The binder covers a patch of a bacterial virulence domain-containing protein from Sphingobacterium. At its center is a short hydrophobic helix, flanked by loops bearing a glutamate and a histidine on one side and an arginine on the other. A separate stretch of the target contributes a lysine, an asparagine and a tryptophan. All structures and outcomes here come from computation, and nothing has been measured.

Target sequence: MKKLATLFIIGSIAFHAFAQQRLIDMKYWNNKAVLPLVLYLSGDGGFNSFSNKLCELIAGAGYTVAALDSKNYFWKKKSPKEIAEDISNTLRTLLSSRQNMRLFVVGYSFGADAVPFIVNRLDPVVKKNVKSVVLLEPSVSTDLEIHIADILGRSNIKRSLDVVSEINRMDGVKTGIILGDDEADFPVQKITLKNFTKKYLSGGHHFSGNADQVAKNTVALF

Starting minibinder, 66 residues: MIQVFRLSPDQSDDEQLAVLERLDKARKAKSAKNGKPDIEELDDILDYLMDFKRRGSGTVIIVVDV

Computed backbone of the complex, before any changes:
Amino acid sequence: MKKLATLFIIGSIAFHAFAQQRLIDMKYWNNKAVLPLVLYLSGDGGFNSFSNKLCELIAGAGYTVAALDSKNYFWKKKSPKEIAEDISNTLRTLLSSRQNMRLFVVGYSFGADAVPFIVNRLDPVVKKNVKSVVLLEPSVSTDLEIHIADILGRSNIKRSLDVVSEINRMDGVKTGIILGDDEADFPVQKITLKNFTKKYLSGGHHFSGNADQVAKNTVALF
Amino acid sequence: MIQVFRLSPDQSDDEQLAVLERLDKARKAKSAKNGKPDIEELDDILDYLMDFKRRGSGTVIIVVDV
């Protein structure tokens, strides 16, 4: 009787600890910063020179940056629920070790498309800490899978998930959208959020690689 | 099986897109068959495509062992 009860407790503990080992790999800058955690989701190019420089500059402004490489994470289609669960588990761990539990979320291109689906489905304990979202060059649709056919900008395929509708479901979240000056197709007039700011920067979809200008404007929108 | 994908600036946008769609399909089929992506191969493909886009000139030949 007593030995069976002990085995029950040990088995339960081991099972719970095993489940916690499946945190998402992220790249970190400035791990011990006092300012809030910034979650960054890259575009389909991953941690290219623009994304690395952008994260470095945000970290240089005093933030800890945790970055997800969308190229590696989204190699196969992911459901919104799956992504939000993975991100919630990782963020819960990261935030629990910090005195400043405030969270800013930044997404670039493909990452900007994914962010609304994540934020709207975060575990409530994590979501309550989201103070600002900044979307860099979002598009109108996604299927939460990397498509290298889209890399050269030749594809005009509408994907199954509506990004604009999902952005509009981020009620109560301070949201900024930063677009390149050559972008006419993103329907900013369809954004209905009450706490919403739009900004246009020079240099087109890639901002001419001007990570300094992008970082300054991103941080200003936190 | 070796598959070869040729991109050139003298191809039309539709021709380039067709090549990229074939490449993407082949890459995804390989990843599904193996149950995981070949991360180095994916990195190489993306590097070649981004270099092609940045240069705006020259032919790129991408070889994938599917």

Two binder helices lie against target Ile148, Ala149, Ile151 and Leu152. The first also reaches target Glu145 and Arg154, the second reaches Lys71 and Asn72, and the loop between them meets Trp75. Each trial makes substitutions in the best design so far, called the reference, and is compared with it.

Trial 1, Leu23Pro/Phe52His, replaces a first-helix leucine that rests on target Ile148 and a second-helix phenylalanine that rests on target Leu152. The pair is predicted to impair binding and is dropped. The variant cannot be placed reliably on the target. Proline may disrupt the helix, and histidine is a more polar partner for leucine, but the two effects cannot be separated.

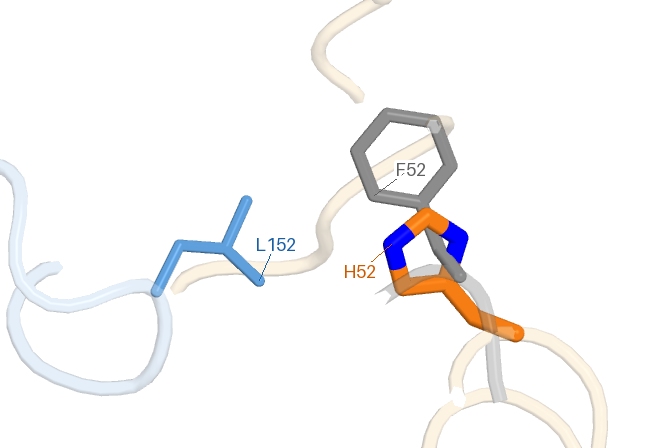
Phe52His beside target Leu152, with the variant laid onto the earlier pose, the old side chain in gray, the new one in orange and the target in blue. These views use one predicted model apiece and draw its polar contacts as dashes; the text counts only contacts that most of the models share.

Trial 2 is Leu20Ser/Phe52Leu. Binder Leu20, in the first helix, contacts target Ala149 and Leu152, the latter shared with binder Phe52. Predicted affinity falls, and the starting design remains the reference. No dependable pose emerges. Both substitutions shrink the nonpolar surface around target Leu152, so either could be responsible.

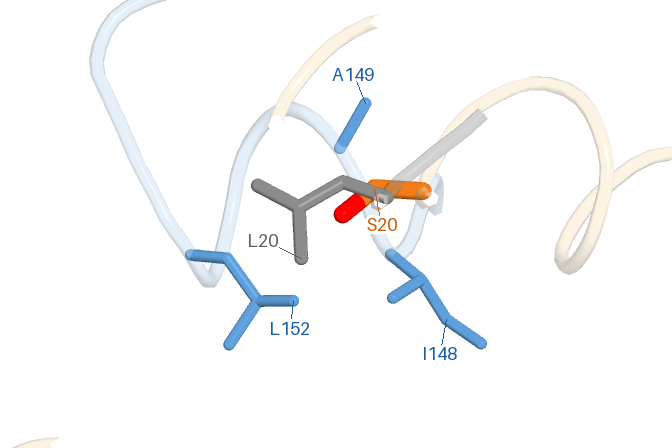
Leu20Ser with target Ile148, Ala149 and Leu152.

In trial 3, Lys28Gln changes a first-helix lysine that forms a salt bridge with target Glu145 and hydrogen bonds to His147 and the Ile146 backbone. The substitution is predicted to be neutral and is not kept. Gln28 hydrogen-bonds to Glu145, which suggests that an uncharged donor can stand in for lysine in this design.

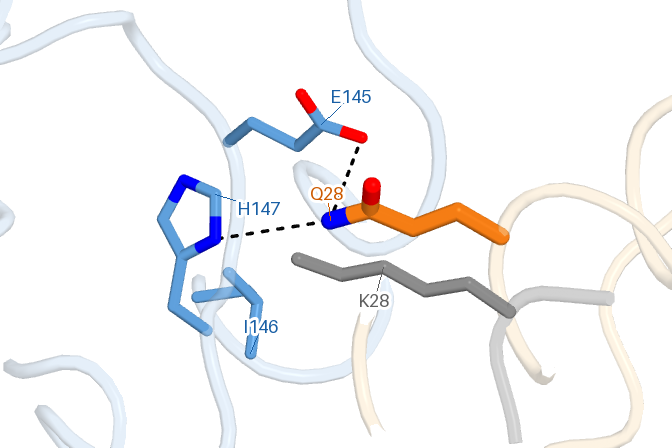
Lys28Gln with target Glu145, Ile146 and His147.

Trial 4, Met50Asp, puts an acid where a second-helix methionine lies against target Ile151. Predicted affinity is about unchanged, and the reference stays. The variant's pose is uncertain, so contacts cannot explain why the charge is tolerated.

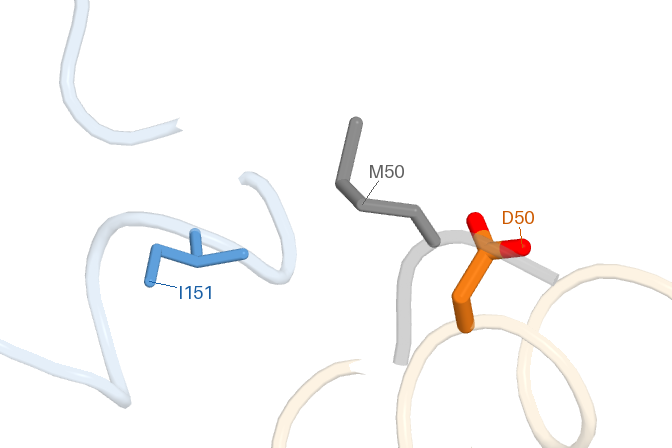
Met50Asp beside target Ile151.

Trial 5, Arg6Glu, reverses a charge on the binder's first strand, where the arginine has no persistent contact with the target. It is favored by the calculation and becomes the reference. Glu6 makes no lasting contact either. Elsewhere, binder Leu49, Met50 and Lys53 gain contacts with target Leu152, while binder Asp13 loses Arg154 and Leu46 loses Lys71. The effect is presumably indirect, perhaps through overall charge or the binder's fold.

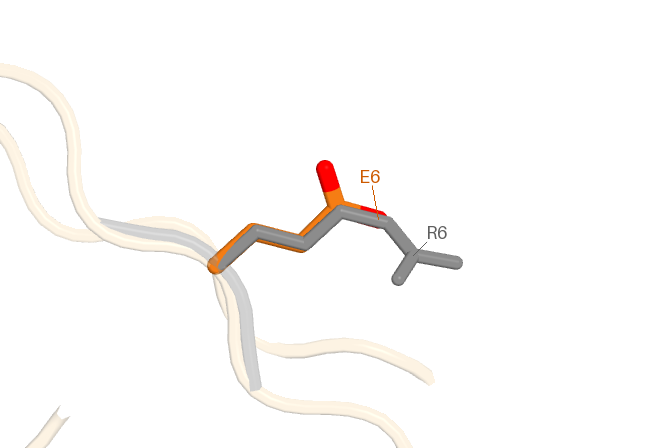
Arg6Glu, with the old binder laid onto the new pose and no target residue near enough to draw.

Trial 6 makes Lys36His in the binder's loop, where the lysine only grazes target Trp75. This is predicted to improve binding and is carried forward. The histidine's contact with Trp75 is just as marginal, leaving the gain unexplained.

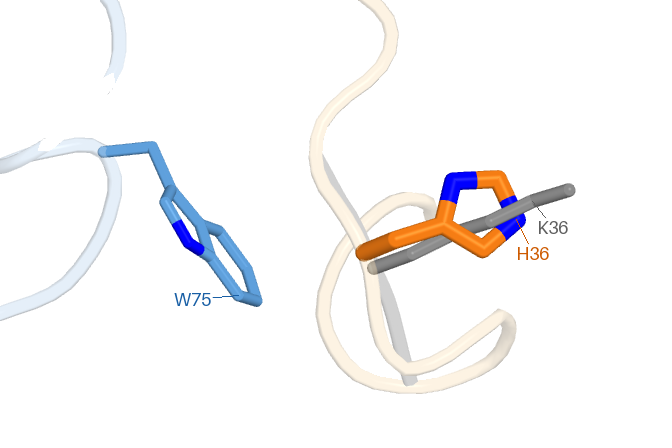
Lys36His near target Trp75.

Trial 7, Ile39Leu, alters a residue early in the second helix that sits against target Asn72. The change is expected to reduce affinity, so Ile39 stays. Leucine still touches Asn72, but the binder shifts on the target. Since the two side chains are the same size, their different branching may be what matters.

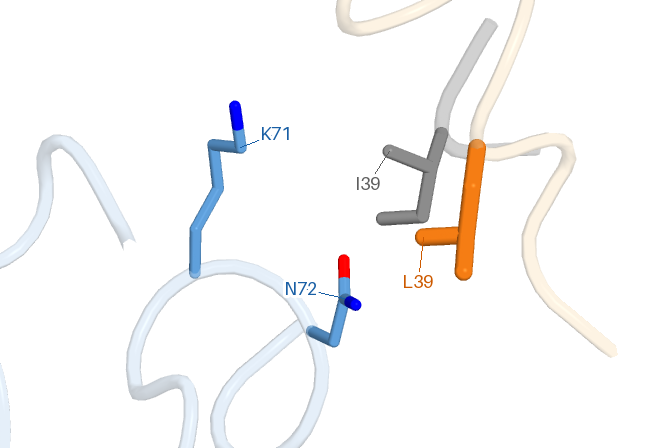
Ile39Leu with target Lys71 and Asn72.

Trial 8 is Leu42Phe/Ile45Val, both in the second helix. Leu42 contacts target Lys71 and Ile148, while Ile45 merely brushes Ile148. Predicted affinity falls sharply, and neither substitution is kept. Phe42 lies against target Trp75 and Ile148, Val45 has no consistent partner, and binder Ser31 and Pro37 lose Trp75. Binder Lys28 also loses its bond to the Ile146 backbone, although the first helix gains other contacts. The larger ring may crowd the tryptophan, but the valine could contribute too.

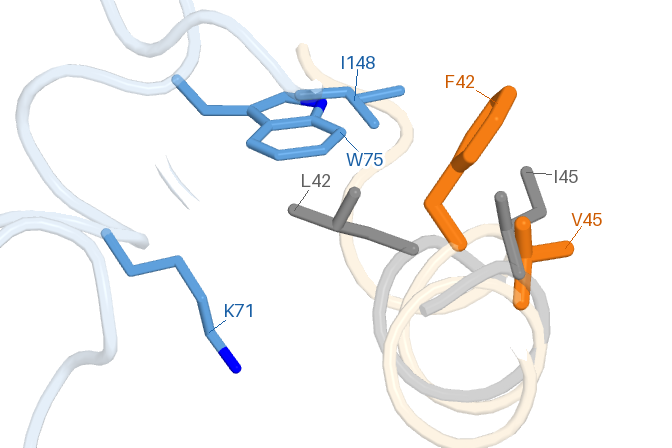
Leu42Phe/Ile45Val with target Lys71, Trp75 and Ile148.

In trial 9, Arg27Met replaces a first-helix arginine that leans on target Ile148. The substitution is predicted to be beneficial and joins the reference. Met27 settles against target Trp75, as does binder Lys28, and binder Asp13 regains its salt bridge with Arg154. Contacts with target His147 are lost, along with that between binder Ser31 and Trp75. A flexible nonpolar side chain probably suits the broad indole ring.

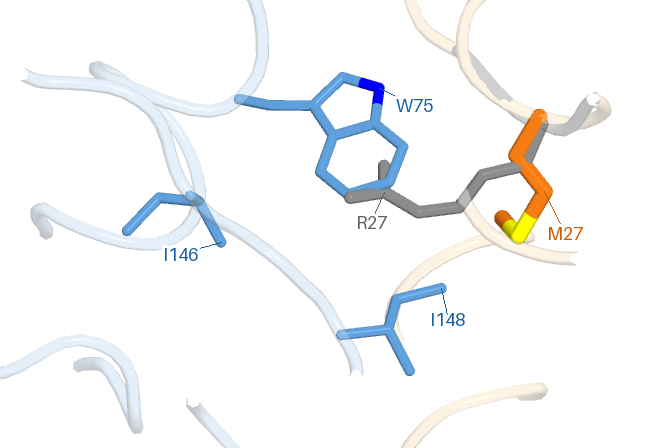
Arg27Met with target Trp75, Ile146 and Ile148.

Trial 10 is Lys28Glu. The lysine now touches target Trp75, pairs with Glu145 and hydrogen-bonds to the Ile146 backbone. The calculation strongly disfavors the variant, which is dropped. No reliable pose is found, but a likely cause is that glutamate repels Glu145 and cannot donate a hydrogen bond to the backbone.

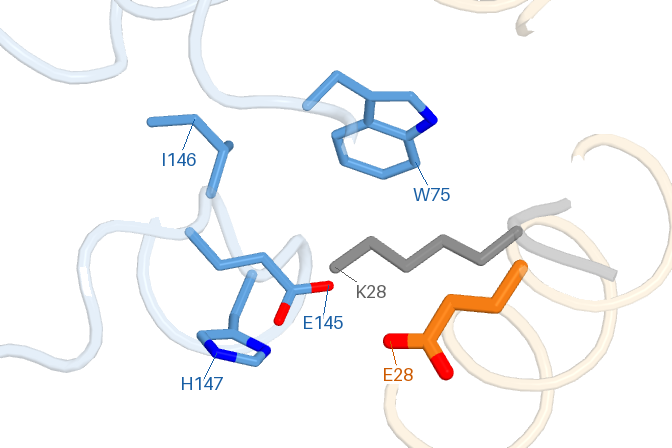
Lys28Glu with target Trp75, Glu145, Ile146 and His147.

Trial 11, Pro37Leu/Lys53Phe, changes a loop proline resting on target Trp75 and a second-helix lysine that hydrogen-bonds to the backbone of target Leu152. Together they are expected to enhance affinity, and both are carried forward. Leu37 keeps the Trp75 contact, and Phe53 lies against Leu152 and Arg154. Packing along the second helix rearranges, with binder Leu46 trading Ile148 for Leu152. Added nonpolar surface at either end of the interface could explain the gain, and neither substitution is tested alone.

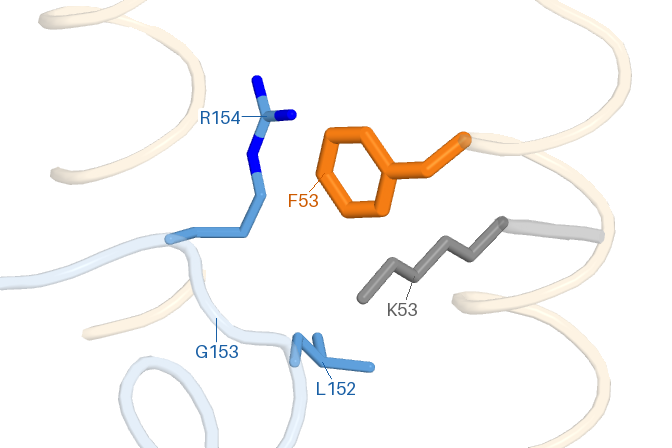
Lys53Phe with target Leu152, Gly153 and Arg154.

Trial 12, Lys28Leu, replaces the lysine, still engaged with target Trp75, Glu145 and the Ile146 backbone, with a branched hydrocarbon. It is predicted to be strongly deleterious and is discarded. Leu28 only skims target Trp75 and Lys76, and binder Gln16 and Leu20 lose their contacts with Arg154. Leucine can form neither the salt bridge nor the hydrogen bond, which probably accounts for the loss.

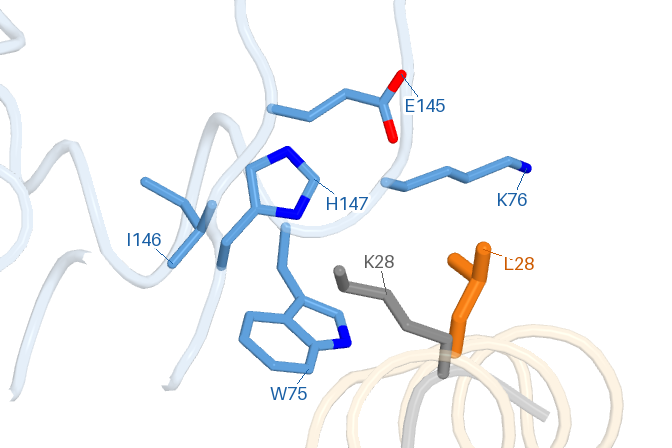
Lys28Leu with target Trp75, Lys76, Glu145, Ile146 and His147.

Trial 13, Lys28Met, offers the same target partners an unbranched side chain closer to lysine in shape. Predicted affinity falls steeply, and the reference is unchanged. Met28 reaches target Glu145 but makes no polar bond to it. Given that glutamine is tolerated in the starting design, this position seems to need a hydrogen-bond donor as well as length.

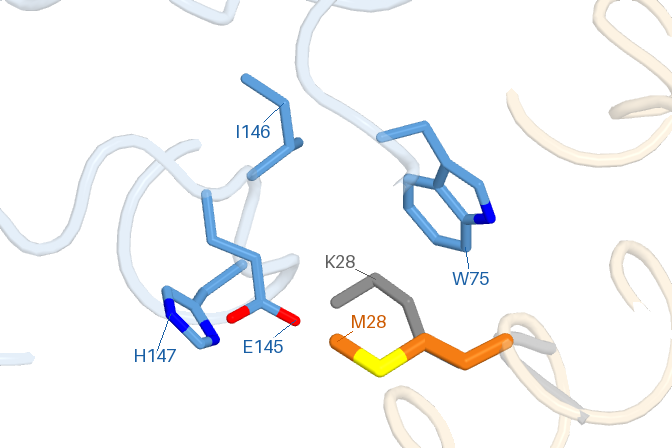
Lys28Met with target Trp75, Glu145, Ile146 and His147.

Trial 14 is Leu37Ile/Phe53Tyr, where the leucine contacts target Trp75 and the phenylalanine contacts Leu152 and Arg154. The pair is predicted to be neutral and is not adopted. Ile37 stays on Trp75, and Tyr53 retains only Arg154. Binder Asp13 and Gln16 lose their polar bonds to that arginine, and binder Ile39 loses Lys71. These conservative substitutions apparently preserve enough packing, though opposing effects could also cancel.

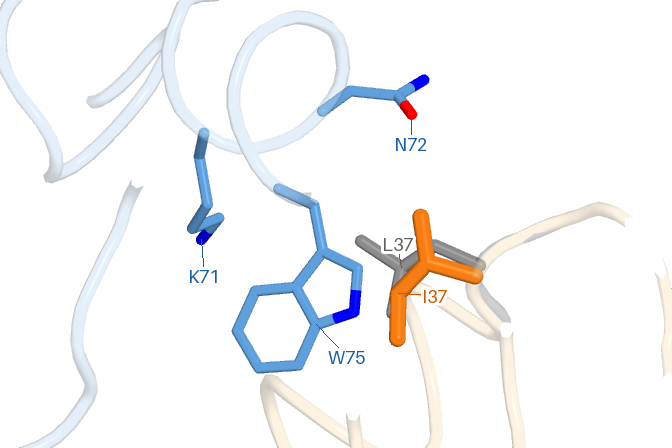
Leu37Ile with target Lys71, Asn72 and Trp75.

Trial 15, Leu37Ile/Phe53Val, again changes the leucine on target Trp75 and the ring on Leu152 and Arg154. It is predicted to impair binding severely, and the reference stands. The variant has no trustworthy pose. It differs from trial 14 only in having valine for tyrosine, which points to position 53. Valine is probably too short to replace the ring's packing, and it is also less suited to a helix.

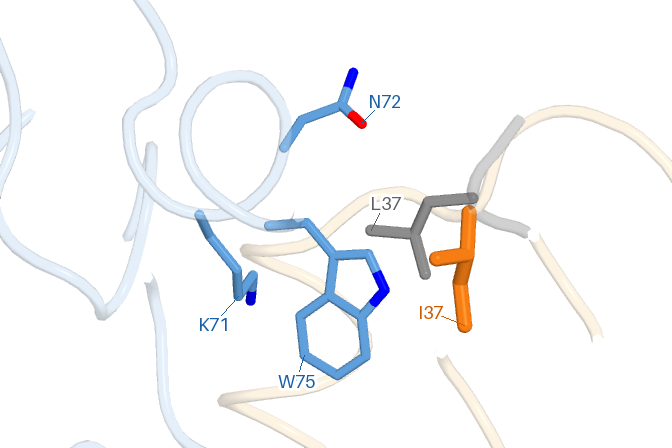
Leu37Ile with target Lys71, Asn72 and Trp75, the variant laid onto the earlier pose.

Trial 16 makes Lys28Glu in the reference that now carries Leu37 and Phe53, with the lysine contacting target Trp75, Glu145 and the Ile146 backbone. The substitution is expected to reduce affinity greatly and is not kept. This time the model places Glu28 close to target Glu145, supporting the charge repulsion inferred in trial 10. Binder Gln16 and Leu20 also lose Arg154.

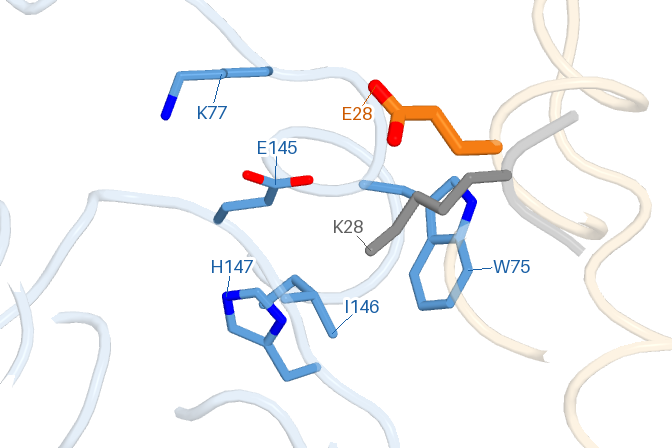
Lys28Glu with target Trp75, Lys77, Glu145, Ile146 and His147.

The best design overall comes from trial 11 and carries Arg6Glu/Arg27Met/Lys36His/Pro37Leu/Lys53Phe. It is predicted to bind far better than the starting design, and its interface is modelled with confidence.

Final sequence: MIQVFELSPDQSDDEQLAVLERLDKAMKAKSAKNGHLDIEELDDILDYLMDFFRRGSGTVIIVVDV

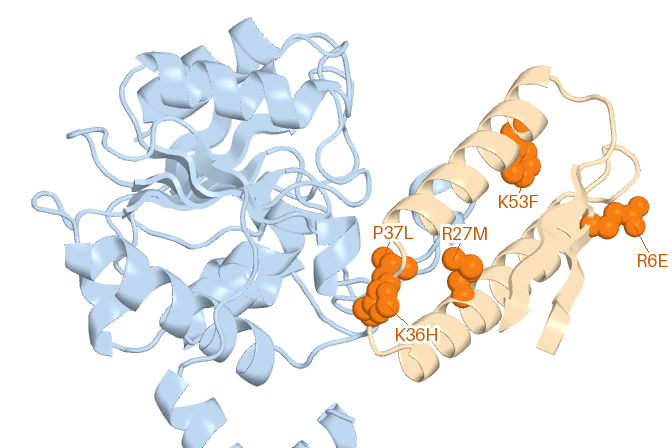
The whole final complex, with the target in pale blue, the binder in pale orange and side chains that differ from the start as orange spheres.

The predictions favor a binder that covers the target's Ile148 to Leu152 helix with nonpolar side chains, here Leu20, Leu23, Leu42, Leu46, Leu49 and Met50, although position 50 tolerates aspartate in the starting design. At one edge, they favor methionine at binder position 27 and an aliphatic residue at 37 against target Trp75, with binder Ile39 on Lys71 and Asn72, and Asp43 paired with Lys71. At the other, they favor an aromatic ring at binder position 53 against target Arg154, which binder Asp13 and Gln16 also engage. Binder Glu6 and His36 are favored without a clear role at the interface.

The clearest predicted need is a long hydrogen-bond donor at binder position 28, facing target Glu145. Lysine serves, and glutamine matches it in the one design where it is tried, whereas acidic or nonpolar residues are strongly disfavored. The predictions also argue against valine at 53, leucine at 39, and the pairs Leu23Pro/Phe52His, Leu20Ser/Phe52Leu and Leu42Phe/Ile45Val, each of which alters the binder's hydrophobic face.